# Varying a nanobody against an ArsR family transcriptional regulator

The starting design is a 117-residue nanobody (VHH) modelled against an ArsR family transcriptional regulator from Pseudomonadota. Every structure and binding effect described here is computed, not measured.

Target sequence: MSIERIIQEEARLTILKELMKQPNKALTSEAVRRFLLDFLLIDKPREWVEAQFQYLADLAAVDVIPAGTVKIARLTERGELHLSGHVSIAGVQRPGRV

Starting nanobody: QLQLVESGGGLVQAGGSMRLSCAASGSGITYASGWHRQAPGKQRELVAAIYDDLAFYDDSVKGRFTISRDNTKNTVYLQMNSLKVEDTAVYYCARAVFEGGDWLSYWGQGTQVTVSS

Structure prediction before any mutation:
Amino acid sequence: MSIERIIQEEARLTILKELMKQPNKALTSEAVRRFLLDFLLIDKPREWVEAQFQYLADLAAVDVIPAGTVKIARLTERGELHLSGHVSIAGVQRPGRV
Amino acid sequence: QLQLVESGGGLVQAGGSMRLSCAASGSGITYASGWHRQAPGKQRELVAAIYDDLAFYDDSVKGRFTISRDNTKNTVYLQMNSLKVEDTAVYYCARAVFEGGDWLSYWGQGTQVTVSS
């Protein structure tokens, strides 16, 4: 597995985890970009983050809504099931134990 | 098919308040609405968005700006309090509409906000 694929899979899991923490289970692509940079040292442009959103949306892990210069991702039930280990979503790092 | 008109901009002293309005005409179900701004020499950036009755704000405006909407008037508002010189920009409203299986984004033409010290 390439380093880029590892980073993508980690970012995708991180996106699901951060969405789950929100009261509305939603975040903007800019908020996610800042989180990935600040806490994972993944320095990627917002367009790269939005590509991860689209990948997750294609697998029904999130819903994606455009909002002008950003996009909003909202966690779906299937995305939650990945985090709890009841579903395995391809291309997303497996969640650790609690 | 959706037209957006911003209004309410102008000149205001630092520390002041101003309310922007974005009226929509035309058809389509709006899922997300937002306000963006572009200062001279900078890229257009998100200020606030509203989706499913939840508001999202850029960190630079949290606690000072409030986004709201009135569905009966098909209008989205941005209440701006404690204005700073750095809030000076052209403000644009945007709406996301789902039509024909695709997302479409509509933009207004912008309204100038100038904050003087």

Residues are numbered sequentially along each chain, not by an antibody scheme.

The nanobody engages the target through CDR2, CDR3 and its framework. In CDR2, Y51 lies against target I65, I72 and R74, L54 meets target N24, and F56 covers target A26, T28 and I72. Salt bridges join binder D52 to target R74, and binder D58 and D59 to target R34. In CDR3, A96 rests on target P66, and W103 on target I65 and P66. Framework residues H36, R44, L46 and W107 gather around the target's G68–T69 loop and neighbouring V70.

Each round mutates the parent sequence, meaning the best design so far, and is judged against it.

## Round 1: L54E and S105P

L54E with S105P may render the nanobody far less potent at binding than the parent sequence. In the parent, L54 contacts target N24, while S105 in CDR3 only grazes target P66. The variant cannot be placed reliably on the target. Either the new charge or proline's backbone constraint could be responsible.

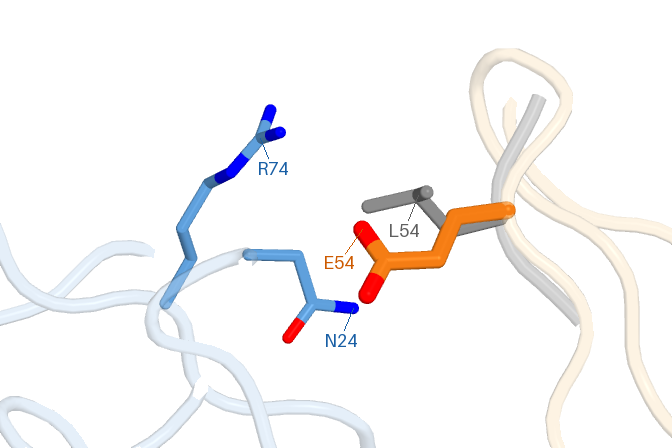
L54E near target N24 and R74, with the variant overlaid on the parent's pose, the old side chain in gray, the new one in orange and target residues in blue. Throughout, dashed lines are the polar contacts of just the one model drawn; only those that persist from model to model count as bonds in the text.

## Round 2: L54I

The model suggests that L54I leaves affinity higher than before. Isoleucine keeps the contact with target N24 but branches closer to the backbone, which may adjust how the binder sits. Binder Y51 gains contact with target A26, binder F56 reaches target L27, and the backbone of binder L46 hydrogen-bonds to target T69. Although D52 loses its salt bridge to target R74, L54I is carried forward.

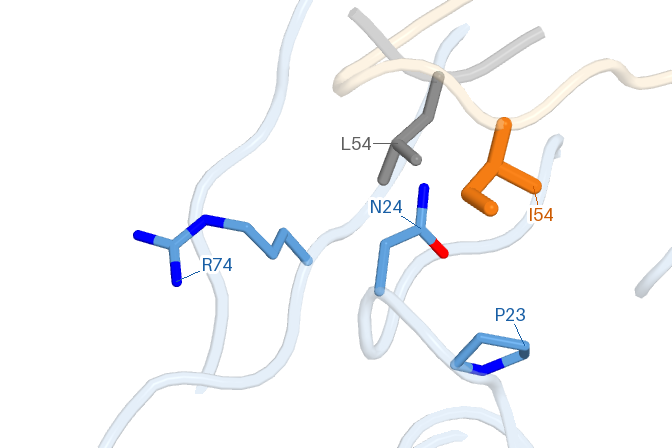
L54I beside target P23, N24 and R74.

## Round 3: I54L and F56N

With I54L and F56N included, the binder is expected to fall far short of the parent sequence. Its binding arrangement becomes uncertain. Because I54L simply restores the starting residue, that uncertainty points to F56N. A small, polar asparagine probably cannot replace a ring spanning the target strand from A26 to T28.

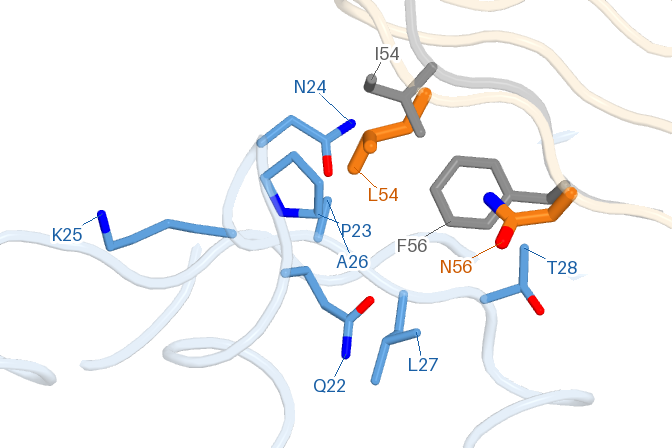
F56N and I54L overlaid on the parent's pose, along target Q22 through T28.

## Round 4: D53I and G101D

The mutations are D53I and G101D, and the predicted hold on the target is looser. Neither position 53 in CDR2 nor position 101 in CDR3 touches the target consistently, before or after, so the contacts do not explain the loss.

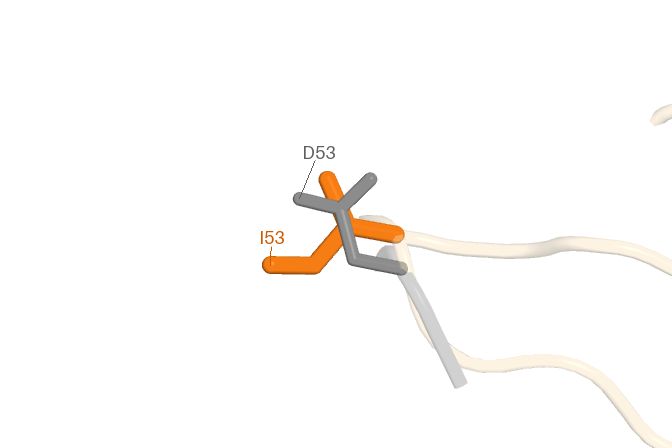
D53I, with no target residue near enough to draw.

## Round 5: Y51H

Relative to the parent sequence, Y51H makes the modelled interaction much weaker. Tyrosine contacts target A26, I65, I72 and R74, hydrogen-bonding to R74 and, through its backbone, to target N24. With histidine, no dependable pose emerges. The smaller, more polar ring probably covers this largely hydrophobic patch poorly.

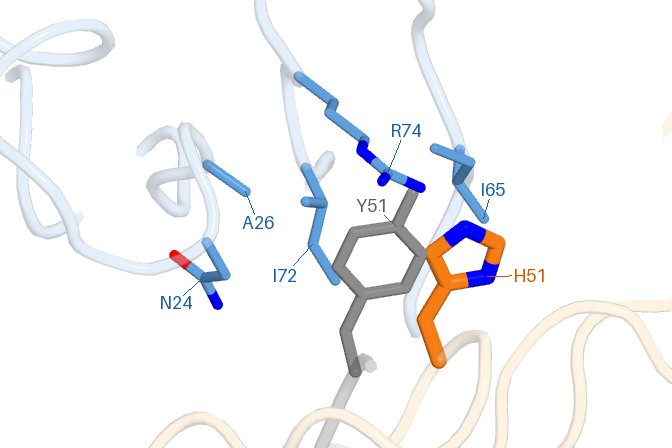
Y51H among target N24, A26, I65, I72 and R74.

## Round 6: I54T

I54T may make the nanobody a less potent binder than the parent sequence. Threonine stays against target N24 and even adds a hydrogen bond to it. Both side chains branch near the backbone, so isoleucine's larger nonpolar surface may be worth more than a bond that must compete with water.

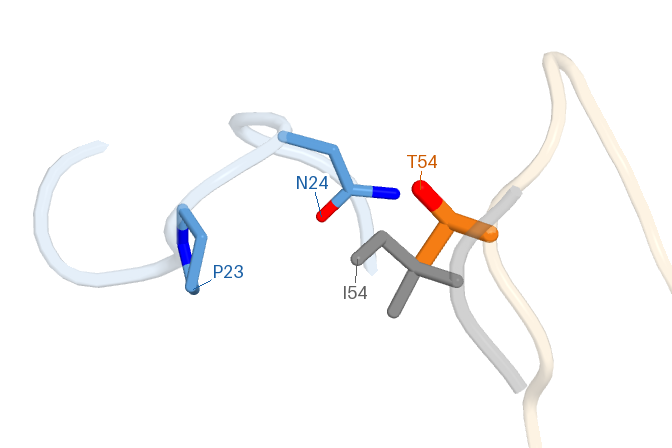
I54T next to target P23 and N24.

## Round 7: A94Q

The model suggests that A94Q leaves affinity far lower than before. Binder A94, at the base of CDR3, only brushes target G68, and the glutamine variant has no well-defined placement. A longer polar side chain may be hard to accommodate beside this target loop.

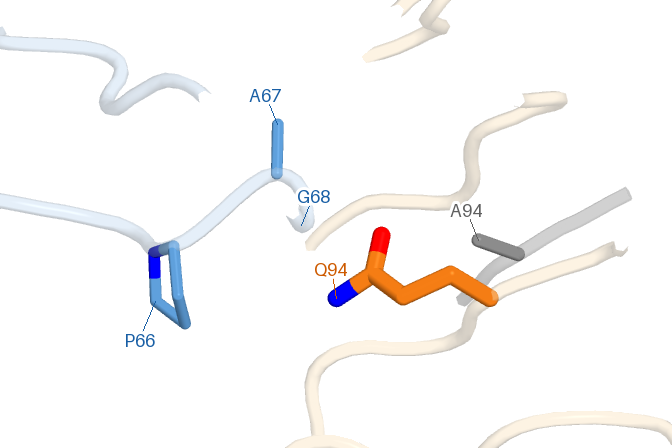
A94Q near target P66, A67 and G68.

## Round 8: F56W

As long as it carries F56W, the binder is predicted to underperform the parent sequence by a wide margin. Phenylalanine lies across target A26, L27 and T28, whereas tryptophan yields no trustworthy complex. Aromatic character alone seems insufficient, and the larger ring may not fit against this strand.

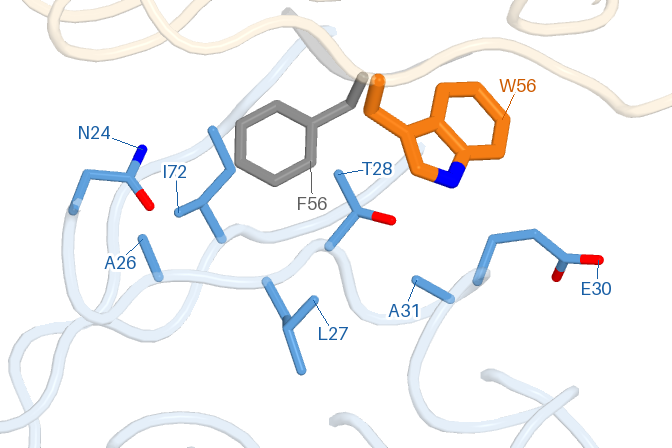
F56W with nearby target residues including A26, L27, T28 and I72.

## Round 9: Y51M and D52T

Here the change is Y51M with D52T, and the computed hold is much looser. The pair removes the ring covering target I65, I72 and R74, along with an aspartate that lightly touches target N24. The model cannot settle on a pose. Losing the flat ring is a plausible cause, but the two effects cannot be separated.

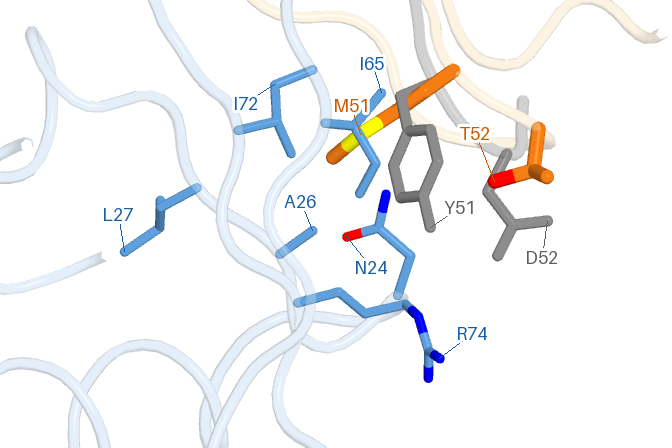
Y51M and D52T overlaid on the parent's pose, near target N24, I65, I72 and R74.

## Round 10: I54R and W103I

Compared with the parent sequence, I54R and W103I make the predicted interaction far weaker. One puts a long, charged side chain at the position facing target N24, and the other takes a broad ring away from target I65 and P66. Either could disrupt packing, and there is no reliable structure to tell them apart.

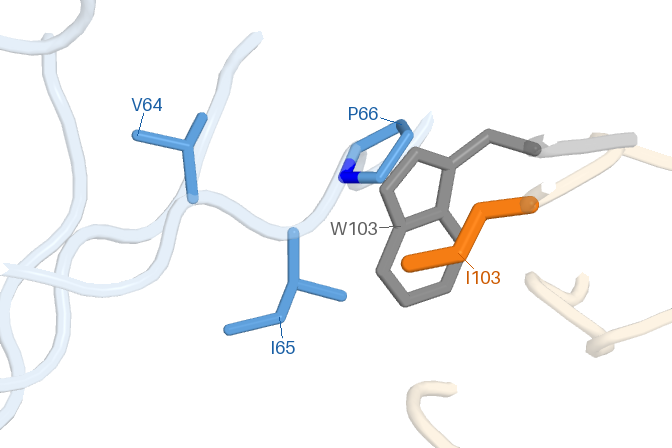
W103I overlaid on the parent's pose, beside target V64, I65 and P66.

## Round 11: Y51W and A55P

Y51W with A55P may render the nanobody more potent at binding than the parent sequence. W51 retains contact with target I65, I72 and R74, though not Y51's hydrogen bonds or its contact with target A26. Binder D52 regains its salt bridge to target R74, while binder F56 loses target L27.

Position 55 makes no lasting target contact as either residue. Tryptophan may cover the patch better, or proline may stiffen CDR2 in a useful shape, but neither is tested alone. Both join L54I in the parent sequence.

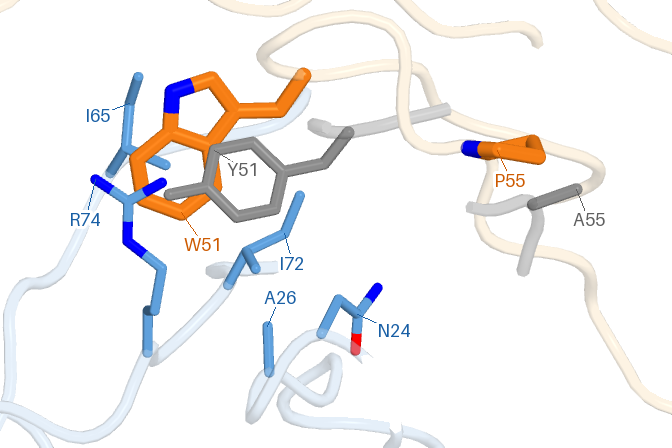
Y51W and A55P with target N24, A26, I65, I72 and R74.

## Round 12: A94G

According to the model, A94G leaves affinity much lower than before. Removing the methyl group beside target G68 leaves the pose unresolved. So light a contact hardly explains the loss, and glycine may instead loosen the base of CDR3.

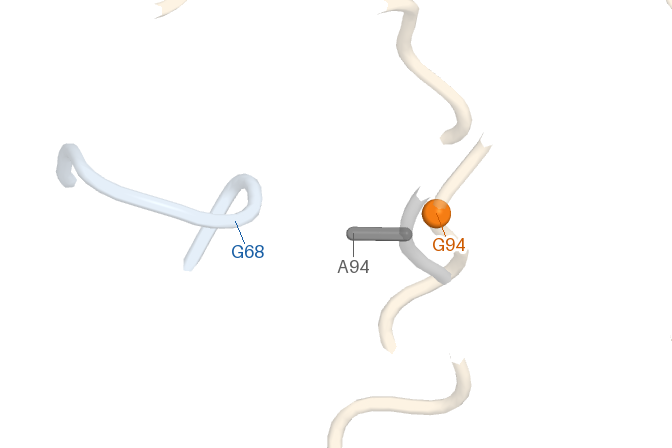
A94G beside target G68.

## Round 13: D52Y

With D52Y in place, the binder is expected to trail far behind the parent sequence. Aspartate forms a salt bridge with target R74, which a bulky, neutral tyrosine cannot do, and the variant finds no convincing placement. This suggests that a compact, negative side chain suits the position.

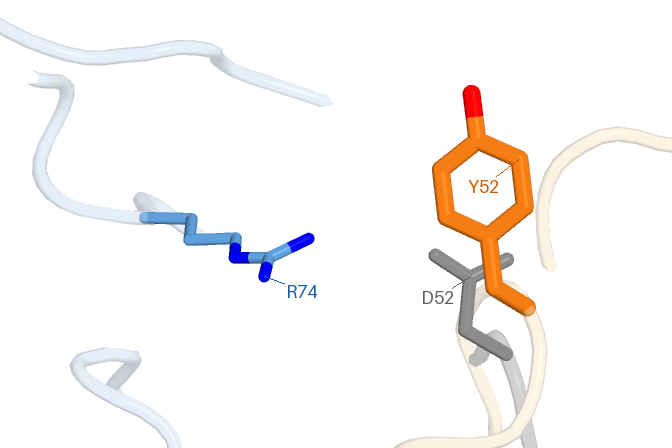
D52Y beside target R74.

## Round 14: A94Y

The mutation is A94Y, and its predicted effect is a looser hold. Where alanine skims target G68, tyrosine rests against both A67 and G68. Binder H36 gains a hydrogen bond to the backbone of target T69, but binder W107 loses contact with that residue. The ring may disturb the framework's fit around the loop. Size alone cannot explain this position, since glycine and glutamine both bring larger losses.

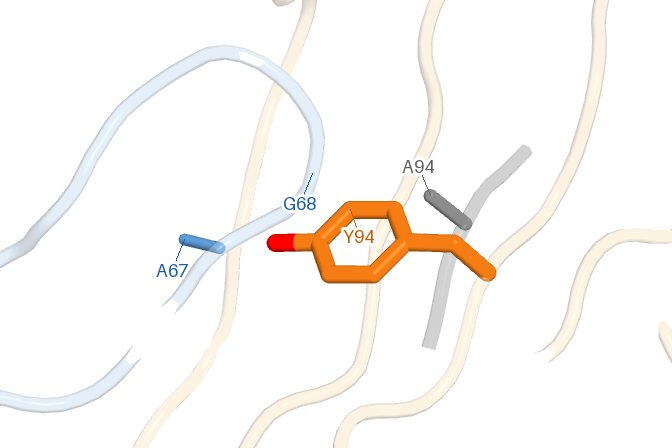
A94Y near target A67 and G68.

## Round 15: S105F

Relative to the parent sequence, S105F makes the computed interaction much weaker. Serine's glancing contact with target P66 gives way to a ring against target A67 and G68. Binder H36 gains hydrogen bonds to the backbone of target A67 and T69, and binder W51 reaches target D63, while binder F56 loses target T28. The added bulk may shift the nanobody out of a better fit, although these contacts do not explain so large a drop.

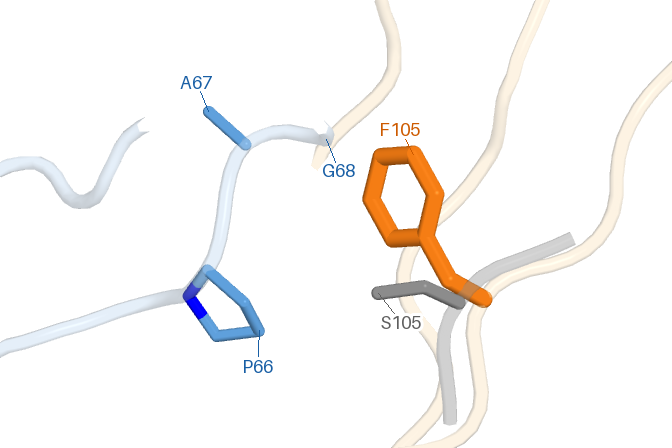
S105F alongside target P66, A67 and G68.

## Round 16: I54E and F56V

Together, I54E and F56V may leave the nanobody far less potent at binding than the parent sequence. Glutamate brings charge to the position facing target N24, and valine replaces the ring covering target A26, T28 and I72. No clear binding mode remains. Lost nonpolar surface at either position could account for this.

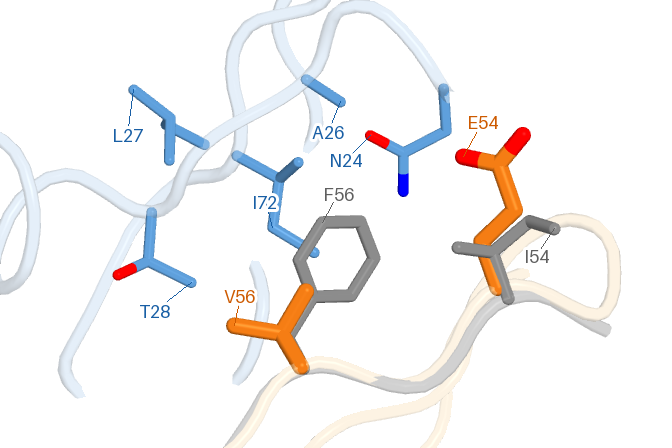
F56V and I54E overlaid on the parent's pose, near target N24, A26, T28 and I72.

## Round 17: Y31F and F56R

The model puts affinity with Y31F and F56R far below that of the parent sequence. The nanobody adopts a different pose. Position 31 in CDR1 moves from the edge of target I65 to target F39 and L40, while position 56 leaves target A26, T28 and I72 for I6. Given the other substitutions of F56, arginine is the likelier cause, but this pair does not isolate it.

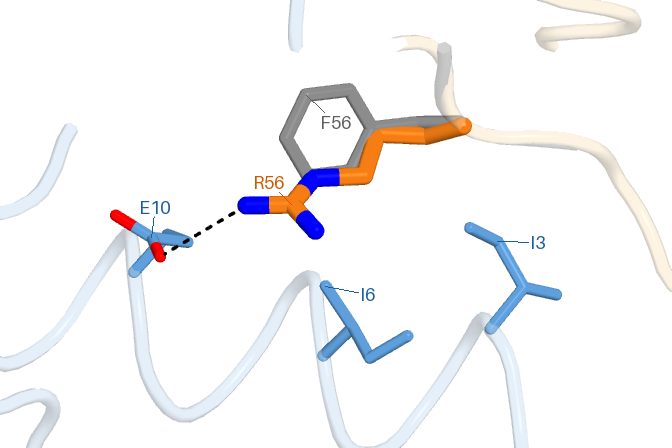
F56R near target I3, I6 and E10, with the parent overlaid on the variant's pose.

## Round 18: A96S

As long as A96S is included, the nanobody is predicted to outbind the parent sequence. Serine keeps this CDR3 position against target P66 and adds a hydrogen bond to its backbone. The hydroxyl probably helps because it reaches a carbonyl partner with little extra bulk and no sacrifice of packing. A96S is carried forward.

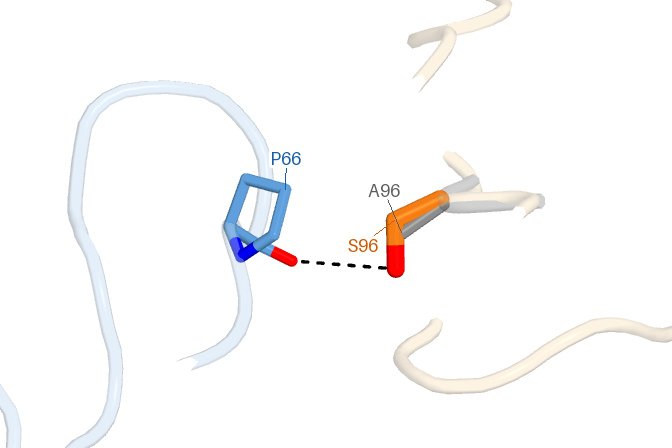
A96S beside target P66.

## Round 19: W51R and F56M

The change is W51R with F56M, and the modelled hold is far looser. In an altered pose, R51 forms a salt bridge with target E10 and touches target L40, hydrogen-bonding to its backbone, while M56 meets target I3. These contacts apparently cannot make up for the aromatic coverage of target A26, T28, I65, I72 and R74. The parent sequence stays unchanged.

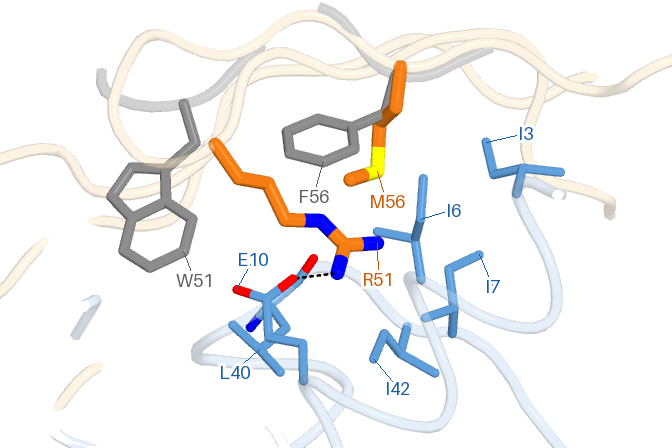
W51R and F56M near target I3, E10 and L40, with the parent overlaid on the variant's pose.

## The resulting design

The best design in the series combines Y51W, L54I, A55P and A96S. It is predicted to bind far better than the start, and its interface is modelled with confidence.

Final sequence: QLQLVESGGGLVQAGGSMRLSCAASGSGITYASGWHRQAPGKQRELVAAIWDDIPFYDDSVKGRFTISRDNTKNTVYLQMNSLKVEDTAVYYCARSVFEGGDWLSYWGQGTQVTVSS

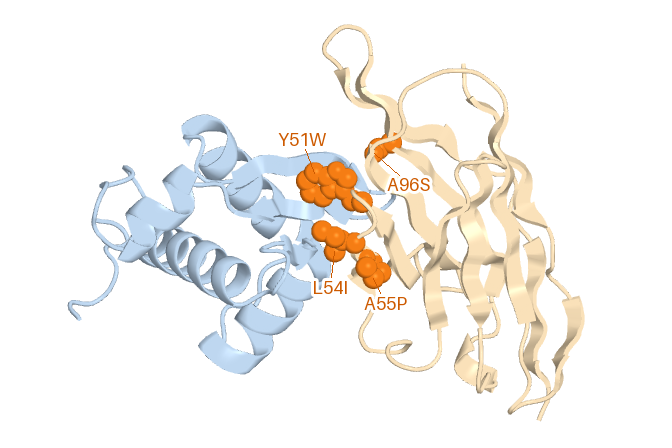
The whole final complex, with the target in pale blue, the binder in pale orange and the side chains that differ from the start as orange spheres.

## What this target wants from a binder

The predictions favor aromatic side chains of particular sizes over the target's strands. Binder position 51 suits a large ring against target I65, I72 and R74, with tryptophan accompanied by P55 doing best. Position 56 favors phenylalanine over target A26, T28 and I72. Nearby, the preferred residues are aspartate at 52, paired with target R74, and isoleucine at 54, against target N24.

In CDR3, the predictions favor serine at 96, bonded to the backbone of target P66. The best design also keeps W103 over target I65 and P66, and framework H36, R44, L46 and W107 around target G68 to V70, though none of these is mutated on its own.

The modelled results argue against shrinking the ring at 51, replacing F56, putting tyrosine at 52 or phenylalanine at 105, and disturbing A94, despite its light contact. Extra packing or hydrogen bonding does not guarantee better predicted binding, as I54T, A94Y and S105F show, so weigh each new contact against the fit it may displace.